Researcher: The target is a polyketide cyclase/dehydrase/lipid transport protein from Betaproteobacteria.

Target sequence: MRVQKSISVAATPDTCWKVLTLREHQKRWLPEVVDHIPDDPAKQDGVGATSTLKIQEGKRVVDYRETITAWEPGRVLAIRLSGGSLGKMTMDVTYRFVPEANGTRLDYEADMEMKGLFILLAPLFKIISGSKVGGTLARFAQAAE

Starting binder sequence: SERAKRKEIFLDFFLSLVMPDEDLKKRAIKAAQESINGFKKFEKENGPNDEADFYIEASKELMEIIEASL

Backbone model:
Amino acid sequence: MRVQKSISVAATPDTCWKVLTLREHQKRWLPEVVDHIPDDPAKQDGVGATSTLKIQEGKRVVDYRETITAWEPGRVLAIRLSGGSLGKMTMDVTYRFVPEANGTRLDYEADMEMKGLFILLAPLFKIISGSKVGGTLARFAQAAE
Amino acid sequence: SERAKRKEIFLDFFLSLVMPDEDLKKRAIKAAQESINGFKKFEKENGPNDEADFYIEASKELMEIIEASL
């Protein structure tokens, strides 16, 4: 299952990159993040860096595993998520920044690998995931601008 | 129980995303029915399956809660 969305941000790619990657900015566009704990504080950035994301989901704080799968400062961040409410699924998320005359285009892509019978829940995930992404990207633009 | 806990987690996740938006509620009801139909087809073709039964039950409860909120 794949979700794609693009927005225009009235800020430079470097500013967008800071909002995307710096912890002090993360809660501004992802208010559900309670904590982001790197496995190795000395290796928090770059491909292969791993961490735990603690996410508030209703009354529960749920742990997700994050691995950075692409790291091109100012241009591309890709991550793989597993655990939490994903169960046995994985989700690959890619953020791409493309310079424009009046700012930056953010291209968001999320690809959810669904296994076994769980693939039959794809209709539900597709409707709900698309809506959540719109709100997240709107908050991202606000934080960057 | 483990099964009841799994269902509670399923419902909490989907309801937290849907309840603020009436259009999403209506679309989620249709999507849940599509998923139920898929699981029922799987069982018709392959025989009874406990995981398919779980997701059918959980999706029906999701629909009922959403419908009651409209």
């Amino acid at each position: 299952m794949r979700v794609q969305k693009s927005i225009s941000v009235a800020a430079t790619p470097d500013t967008c990159w800071k909002v995307l990657t710096l912890r002090e900015h993360q809660k501004r566009w992802l208010p559900e993040v309670v904590d982001h704990i790197p496995d190795d504080p000395a290796k928090q950035d770059g491909v292969g860096a791993t961490s735990t994301l603690k996410i508030q989901e209703g009354k529960r704080v749920v742990d997700y595993r994050e691995t950075i799968t692409a790291w091109e400062p100012g241009r591309v961040l890709a991550i793989r998520l597993s655990g939490g409410s994903l169960g046995k699924m994985t989700m690959d998320v890619t953020y791409r920044f493309v310079p424009e005359a009046n700012g930056t285009r953010l291209d968001y892509e999320a690809d959810m690998e669904m296994k076994g019978l769980f693939i039959l829940l794809a209709p539900l995930f597709k409707i709900i995931s698309g809506s959540k992404v719109g709100g997240t990207l709107a908050r991202f633009a606000q934080a960057a601008e | 129980s483990e099964r009841a806990k799994r269902k509670e987690i399923f419902l909490d996740f989907f309801l937290s995303l849907v309840m603020p938006d009436e259009d999403l509620k209506k679309r989620a009801i249709k999507a849940a029915q599509e998923s139920i139909n898929g699981f029922k087809k799987f069982e018709k073709e392959n025989g009874p399956n406990d995981e398919a039964d779980f997701y059918i039950e959980a999706s029906k409860e999701l629909m009922e809660i959403i419908e009651a909120s409209l």

Modeller: All structures and binding effects here are computed estimates, untested by experiment.

Researcher: Evaluate L to Q at position 17 with R to K at position 27: better binder, worse or equivalent?

Modeller: Better, by prediction, so this mutant becomes the best design so far. On the binder's first helix, Q17 keeps leucine's contact with target I128 but gives up target K132. On its second, K27 rests against target I127 as arginine did. These contacts don't explain the gain, and neither substitution can be credited alone.

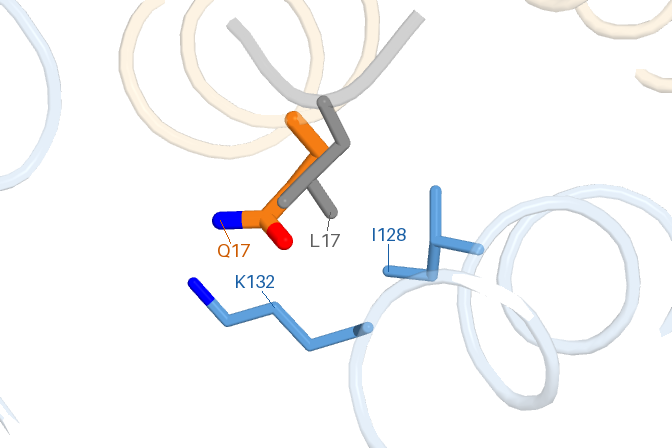
L to Q at position 17 near target I128 and K132, with the old side chain gray, the new one orange and target residues blue. Throughout, dashed lines are the polar contacts of just the one model drawn; the discussion ignores those that don't recur across predictions.

Researcher: Compared with the best design so far, do K to I at position 5 and L to R at position 62 improve binding?

Modeller: No, predicted binding declines. Position 5 makes no lasting target contact either way. Binder L62, on the third helix, packs against target L124, and arginine loses that contact. A charge probably suits this nonpolar spot poorly.

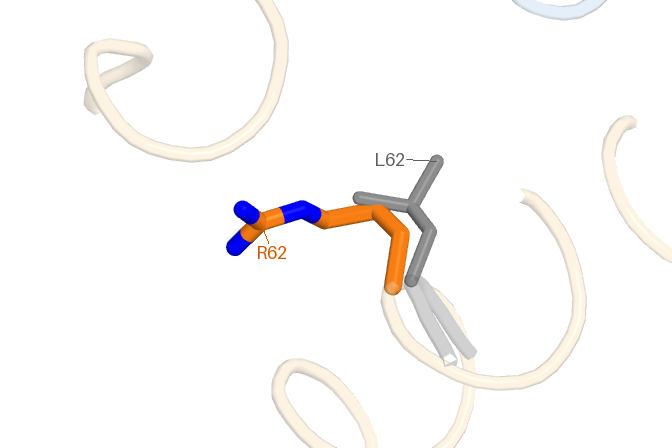
L to R at position 62, with the old binder overlaid on the new pose and no target residue close enough to draw.

Researcher: Will F to Y at position 13 let the binder engage the target more strongly?

Modeller: Yes, more strongly in the model, and we carry it forward. Tyrosine keeps the ring's contacts with target E57, S85 and F125, and loses target I128, which binder V18 now touches. The site is partly polar, so a hydroxyl may suit it, though no new hydrogen bond appears.

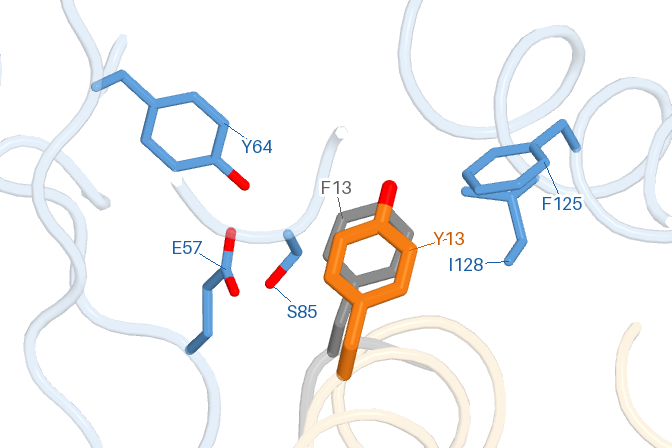
F to Y at position 13, with target E57, Y64, S85, F125 and I128.

Researcher: Evaluate D to L at position 12, A to I at position 28 and F to R at position 42: better, worse or equivalent?

Modeller: Predicted to be far worse, with no reliable bound structure. The mutant removes binder D12's salt bridge to target R60, enlarges an alanine that grazes target L124 and I127, and puts a charge where binder F42 meets target L117. Any of these could be responsible.

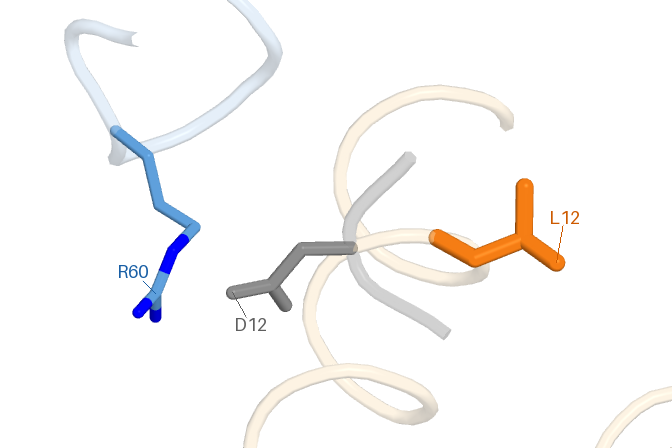
D to L at position 12 near target R60, with the mutant overlaid on the earlier pose.

Researcher: Against the best design so far, does M to I at position 63 improve binding?

Modeller: No, computed binding declines. Neither side chain consistently touches the target, so contacts offer no explanation. Isoleucine's branching might disturb the binder's third helix.

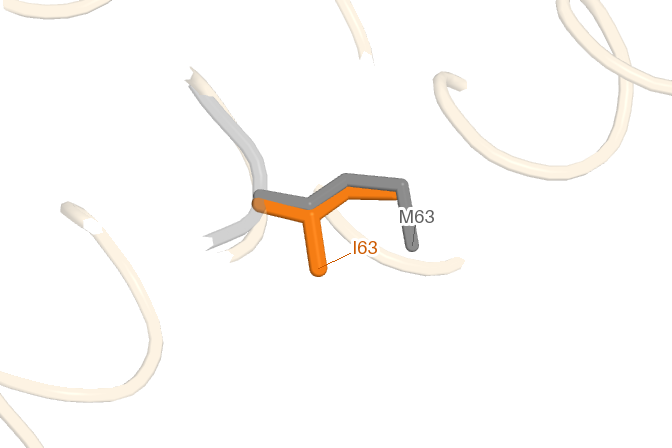
M to I at position 63, with no target residue close enough to draw.

Researcher: Will E to L at position 43 make the binder engage more strongly?

Modeller: No, about as strongly, by prediction. This second-helix position stays off the target whether charged or nonpolar, and we keep glutamate.

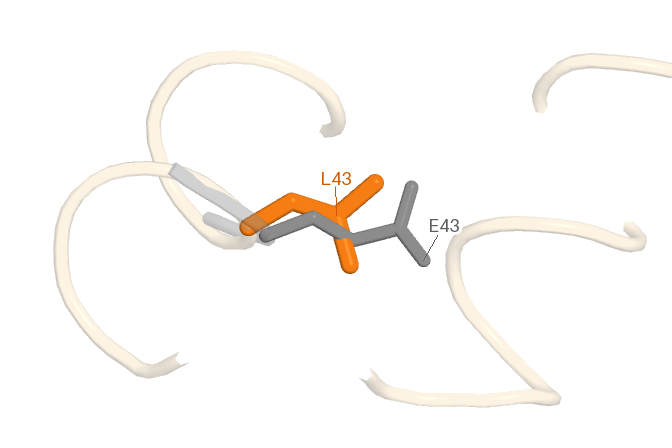
E to L at position 43, with no target residue within drawing range.

Researcher: Evaluate F to T at position 10 with F to I at position 39.

Modeller: A far worse binder in the model, with no trustworthy placement on the target. Binder F10 packs against target L121, and binder F39 covers target L117, L120 and L121. Smaller, branched side chains probably cannot fill the space these rings occupy.

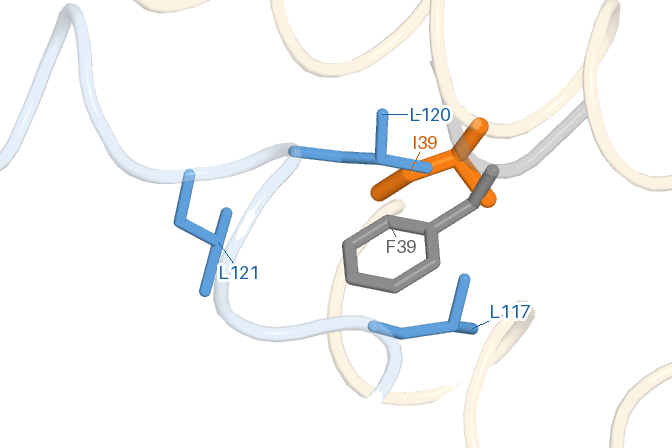
F to I at position 39, with target L117, L120 and L121.

Researcher: Do F to M at position 10 and F to W at position 14 improve on the best design so far?

Modeller: No, binding is expected to decline. Binder M10 loses target L121. Binder W14 reaches that leucine and keeps target L124 and I128, but loses target F125. Both side chains remain hydrophobic, which suggests that shape matters too.

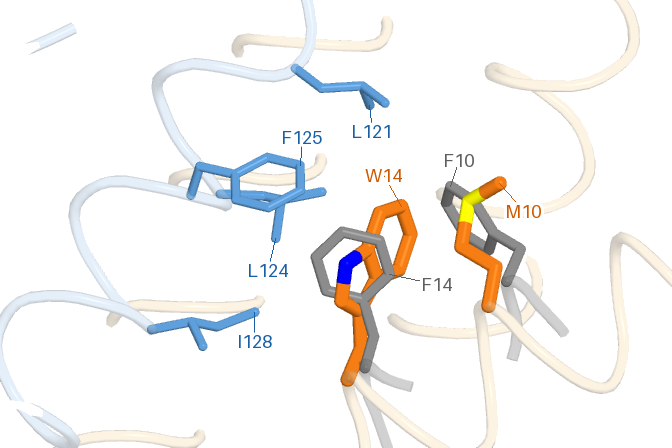
F to W at position 14 and F to M at position 10, with target L121, L124, F125 and I128.

Researcher: Will Y to F at position 13 with Q to K at position 17 strengthen engagement?

Modeller: No, the model has it binding less strongly. Binder F13 regains target I128 while binder V18 loses it, and binder K17 adds packing and a backbone hydrogen bond with target K132. Undoing the favorable tyrosine substitution may outweigh those additions, and lysine also brings like charges together.

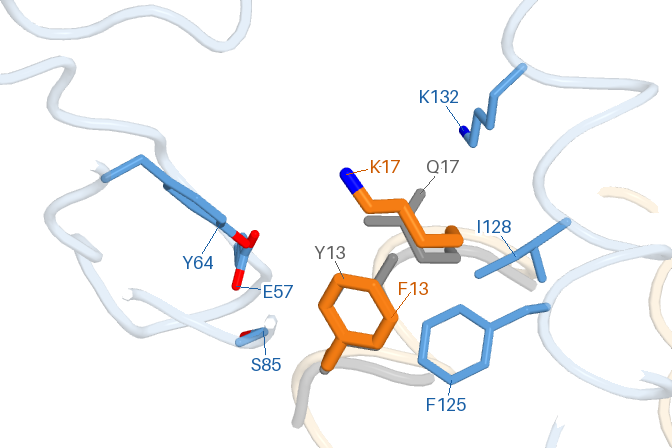
Y to F at position 13 and Q to K at position 17, with target E57, Y64, S85, F125, I128 and K132.

Researcher: Evaluate Y to K at position 55: better, worse or equivalent?

Modeller: Far worse by prediction, and the complex no longer settles convincingly. Binder Y55 lies against target F118 and L121 from the third helix. A flexible, charged lysine is probably a poor replacement for a broad ring on that hydrophobic surface.

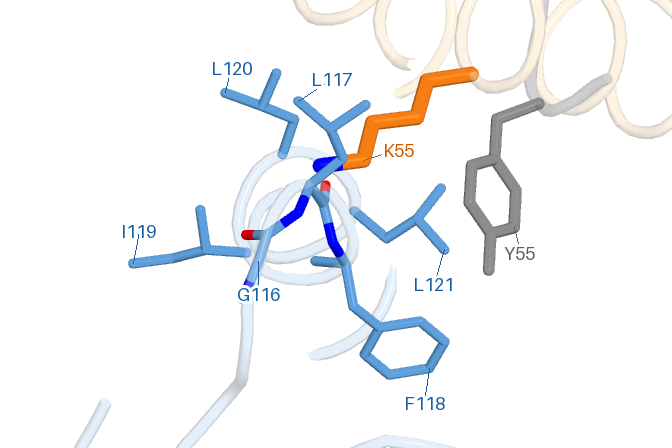
Y to K at position 55, overlaid on the earlier pose, with target G116 through L121.

Researcher: Relative to the best design so far, do Y to Q at position 13 and S to K at position 16 improve binding?

Modeller: No, modelled binding declines. Binder Q13 keeps target F125 but loses target E57 and S85. Binder K16 loses serine's contact with target E57 and forms no salt bridge, despite the opposite charge. Polarity alone seems insufficient at position 13, although the substitutions may share the cost.

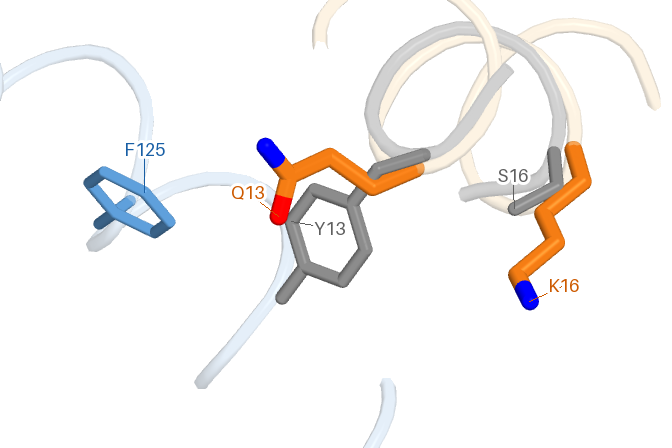
Y to Q at position 13 and S to K at position 16, with target F125 and the old binder overlaid on the new pose.

Researcher: Will A to R at position 32 let the binder engage more strongly?

Modeller: No, far less strongly by prediction, with no dependable binding arrangement. Binder A32 sits against target L124. There is probably little room there for arginine, and little to compensate for burying its charge.

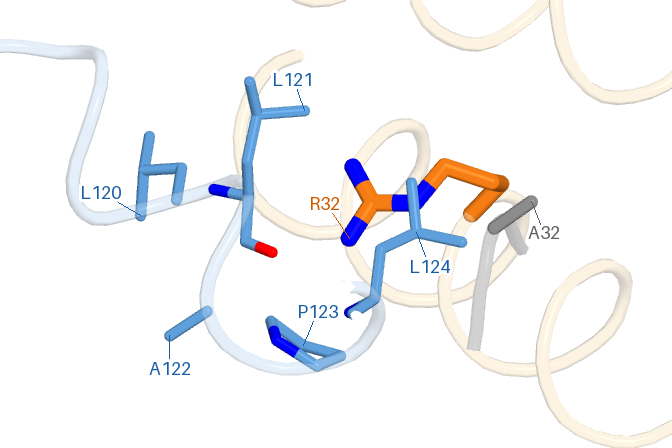
A to R at position 32, overlaid on the earlier pose, with target L120 through L124.

Researcher: Evaluate E to D at position 8, F to Y at position 14 and E to R at position 34.

Modeller: A worse binder, as computed. Binder D8 preserves the salt bridge to target R60, and binder R34 still touches target P123. Binder Y14 keeps target L124 and I128 but, like tryptophan, loses target F125. That makes it the likeliest cause, perhaps because this nonpolar site accommodates a hydroxyl poorly.

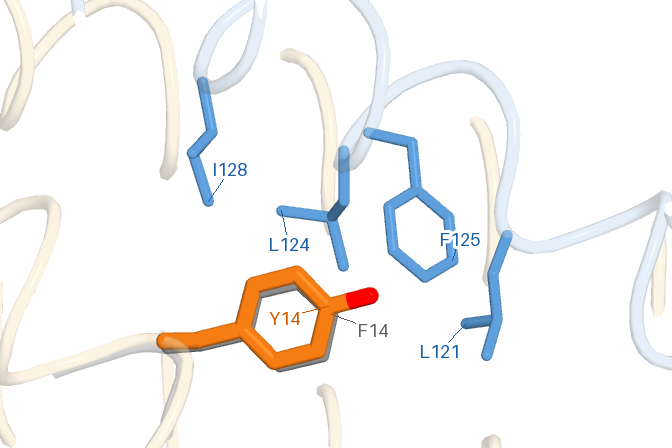
F to Y at position 14, with target L121, L124, F125 and I128.

Researcher: Do E to K at position 8 and A to G at position 32 bind better than the best design so far?

Modeller: No, predicted binding declines. Reversing the charge at position 8 removes its salt bridge to target R60. Binder G32 only brushes target L124, and glycine tends to loosen helices. Either loss could matter.

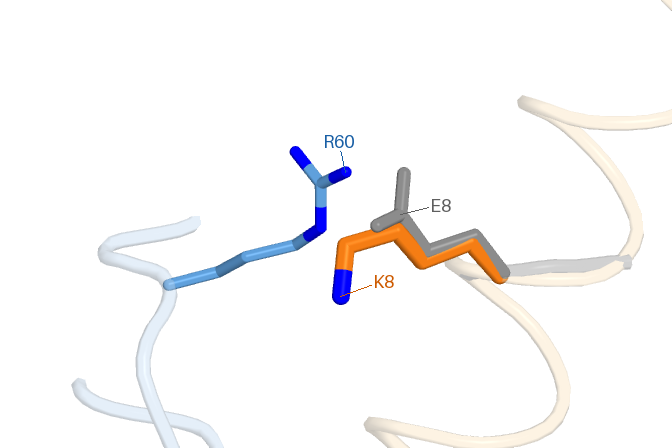
E to K at position 8, with target R60.

Researcher: Will E to L at position 43, S to L at position 59 and K to E at position 60 strengthen engagement?

Modeller: Yes, the prediction is stronger binding, and all three carry forward. Binder S59 only skims target L121 and L124, whereas leucine packs against target L121. Binder positions 43 and 60 stay off the target. Elsewhere, binder I9 reaches target S85, binder Y13 reaches target L86, and binder D12 hydrogen bonds to the backbone of target K59, while binder Y55 loses target F118. The substitution at 43 was neutral alone, so added hydrophobic packing at 59 is a plausible cause, but it cannot be separated from the charge reversal at 60.

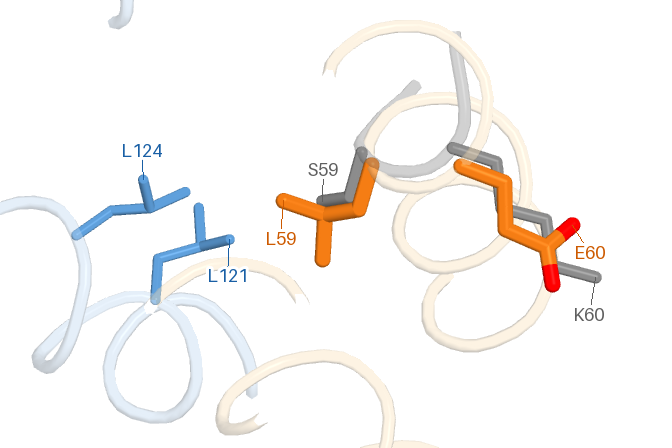
S to L at position 59 and K to E at position 60, with target L121 and L124.

Researcher: Evaluate I to Q at position 9, D to Y at position 12 and D to Q at position 21.

Modeller: Far worse, in the model. Binder Q9 loses isoleucine's packing against target R60 and S85. Binder Y12 keeps the hydrogen bond to target K59 but cannot form a salt bridge with target R60, and binder E8's bridge disappears too. In the binder's loop, Q21 gains a hydrogen bond to target S131, apparently too little to compensate.

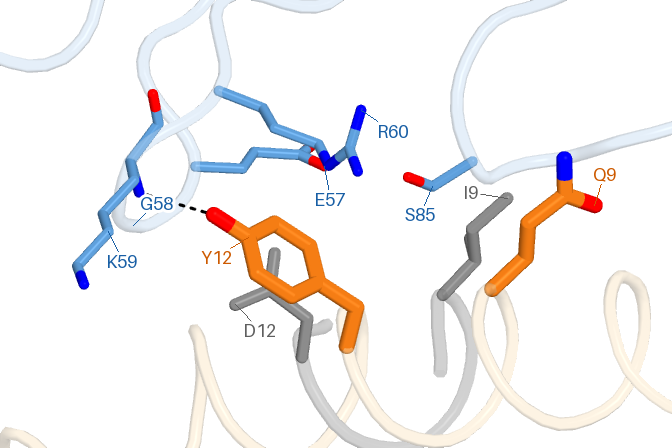
D to Y at position 12 and I to Q at position 9, with target E57, G58, K59, R60 and S85.

Researcher: Compared with the best design so far, do F to Y at position 39, D to S at position 53 and E to D at position 57 improve binding?

Modeller: No, binding is expected to decline. Binder Y39 keeps its contacts with target L117, L120 and L121 and adds a hydrogen bond to L117's backbone. Binder positions 53 and 57 stay off the target. Some first-helix contacts vanish, including those with target S85 and K59, but the cause is unclear.

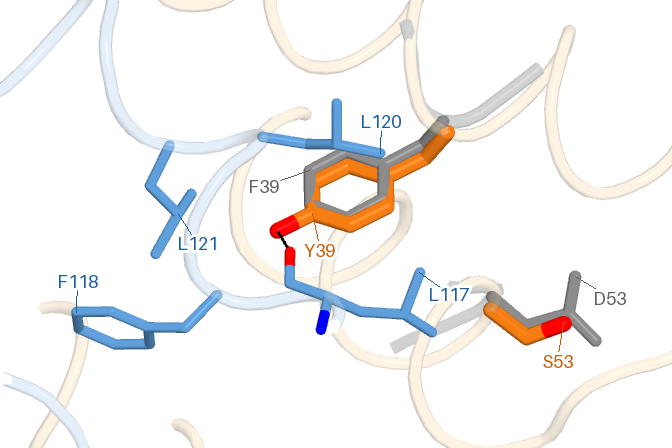
F to Y at position 39 and D to S at position 53, with target L117, F118, L120 and L121.

Researcher: Will Q to R at position 17, L to Y at position 24 and S to M at position 35 make the binder engage more strongly?

Modeller: No, far less strongly by prediction. Binder R17 gains a salt bridge to target E57. Binder Y24 hydrogen bonds to target S131 but loses target I127. Binder M35 spreads over target L120, L121, P123 and L124, sacrificing serine's hydrogen bond to L120's backbone. That lost bond or the added bulk may outweigh the new contacts.

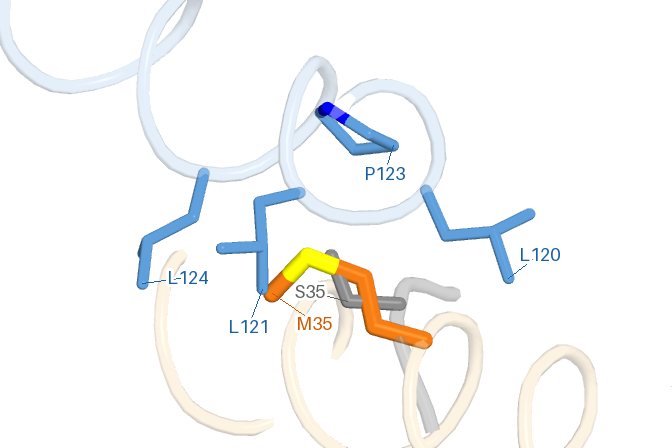
S to M at position 35, with target L120, L121, P123 and L124.

Researcher: Evaluate I to T at position 9, S to P at position 35 and A to R at position 52.

Modeller: A far worse binder, as modelled. Binder T9 keeps target R60 but loses target S85, and binder R52 packs against target L117, which alanine only grazed. Binder P35 touches target L121 but loses the hydrogen bond to target L120, and proline may distort the second helix. Both mutants lacking that bond fare poorly, though neither isolates it.

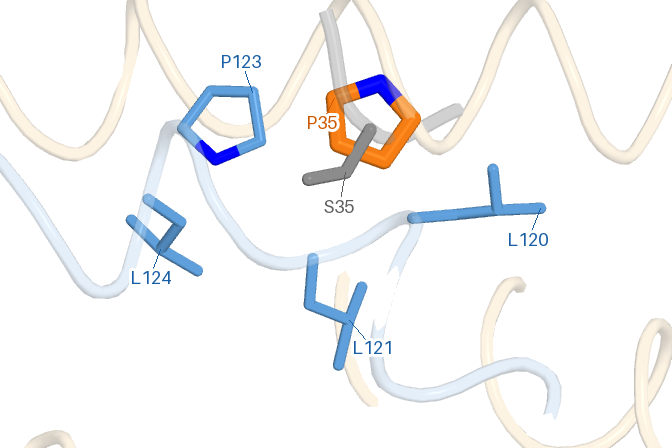
S to P at position 35, with target L120, L121, P123 and L124.

Researcher: Which design is best overall?

Modeller: The one carrying Y13, Q17, K27, L43, L59 and E60. It is predicted to bind far better than the start, with a confidently modelled interface.

Final sequence: SERAKRKEIFLDYFLSQVMPDEDLKKKAIKAAQESINGFKKFLKENGPNDEADFYIEALEELMEIIEASL

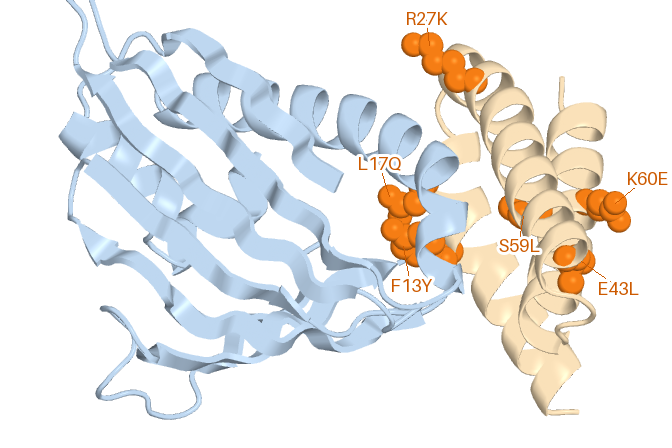
The final complex, with the target pale blue, the binder pale orange and side chains that differ from the start as orange spheres.

Researcher: What does this target want from a binder?

Modeller: The predictions favor closely fitted hydrophobic cover over the target's helical stretch from L117 to I128. That means binder phenylalanines at 10, 14, 39 and 42, tyrosine at 55, and leucines at 24, 59 and 62. Small residues suit the binder's second helix, with alanine at 32 against target L124 and serine at 35 bonding to the backbone of target L120.

At the more polar edge, they favor binder Y13 beside target E57, S85 and F125, binder I9 against target R60 and S85, and acidic residues at binder positions 8 and 12 to pair with target R60.

They disfavor charges on the hydrophobic face, most clearly at binder positions 32 and 55. Mutants that reshape the phenylalanines or replace binder S35 also fall back, although that evidence comes from combined substitutions. An extra hydrogen bond or salt bridge is generally not worth disturbing the existing fit.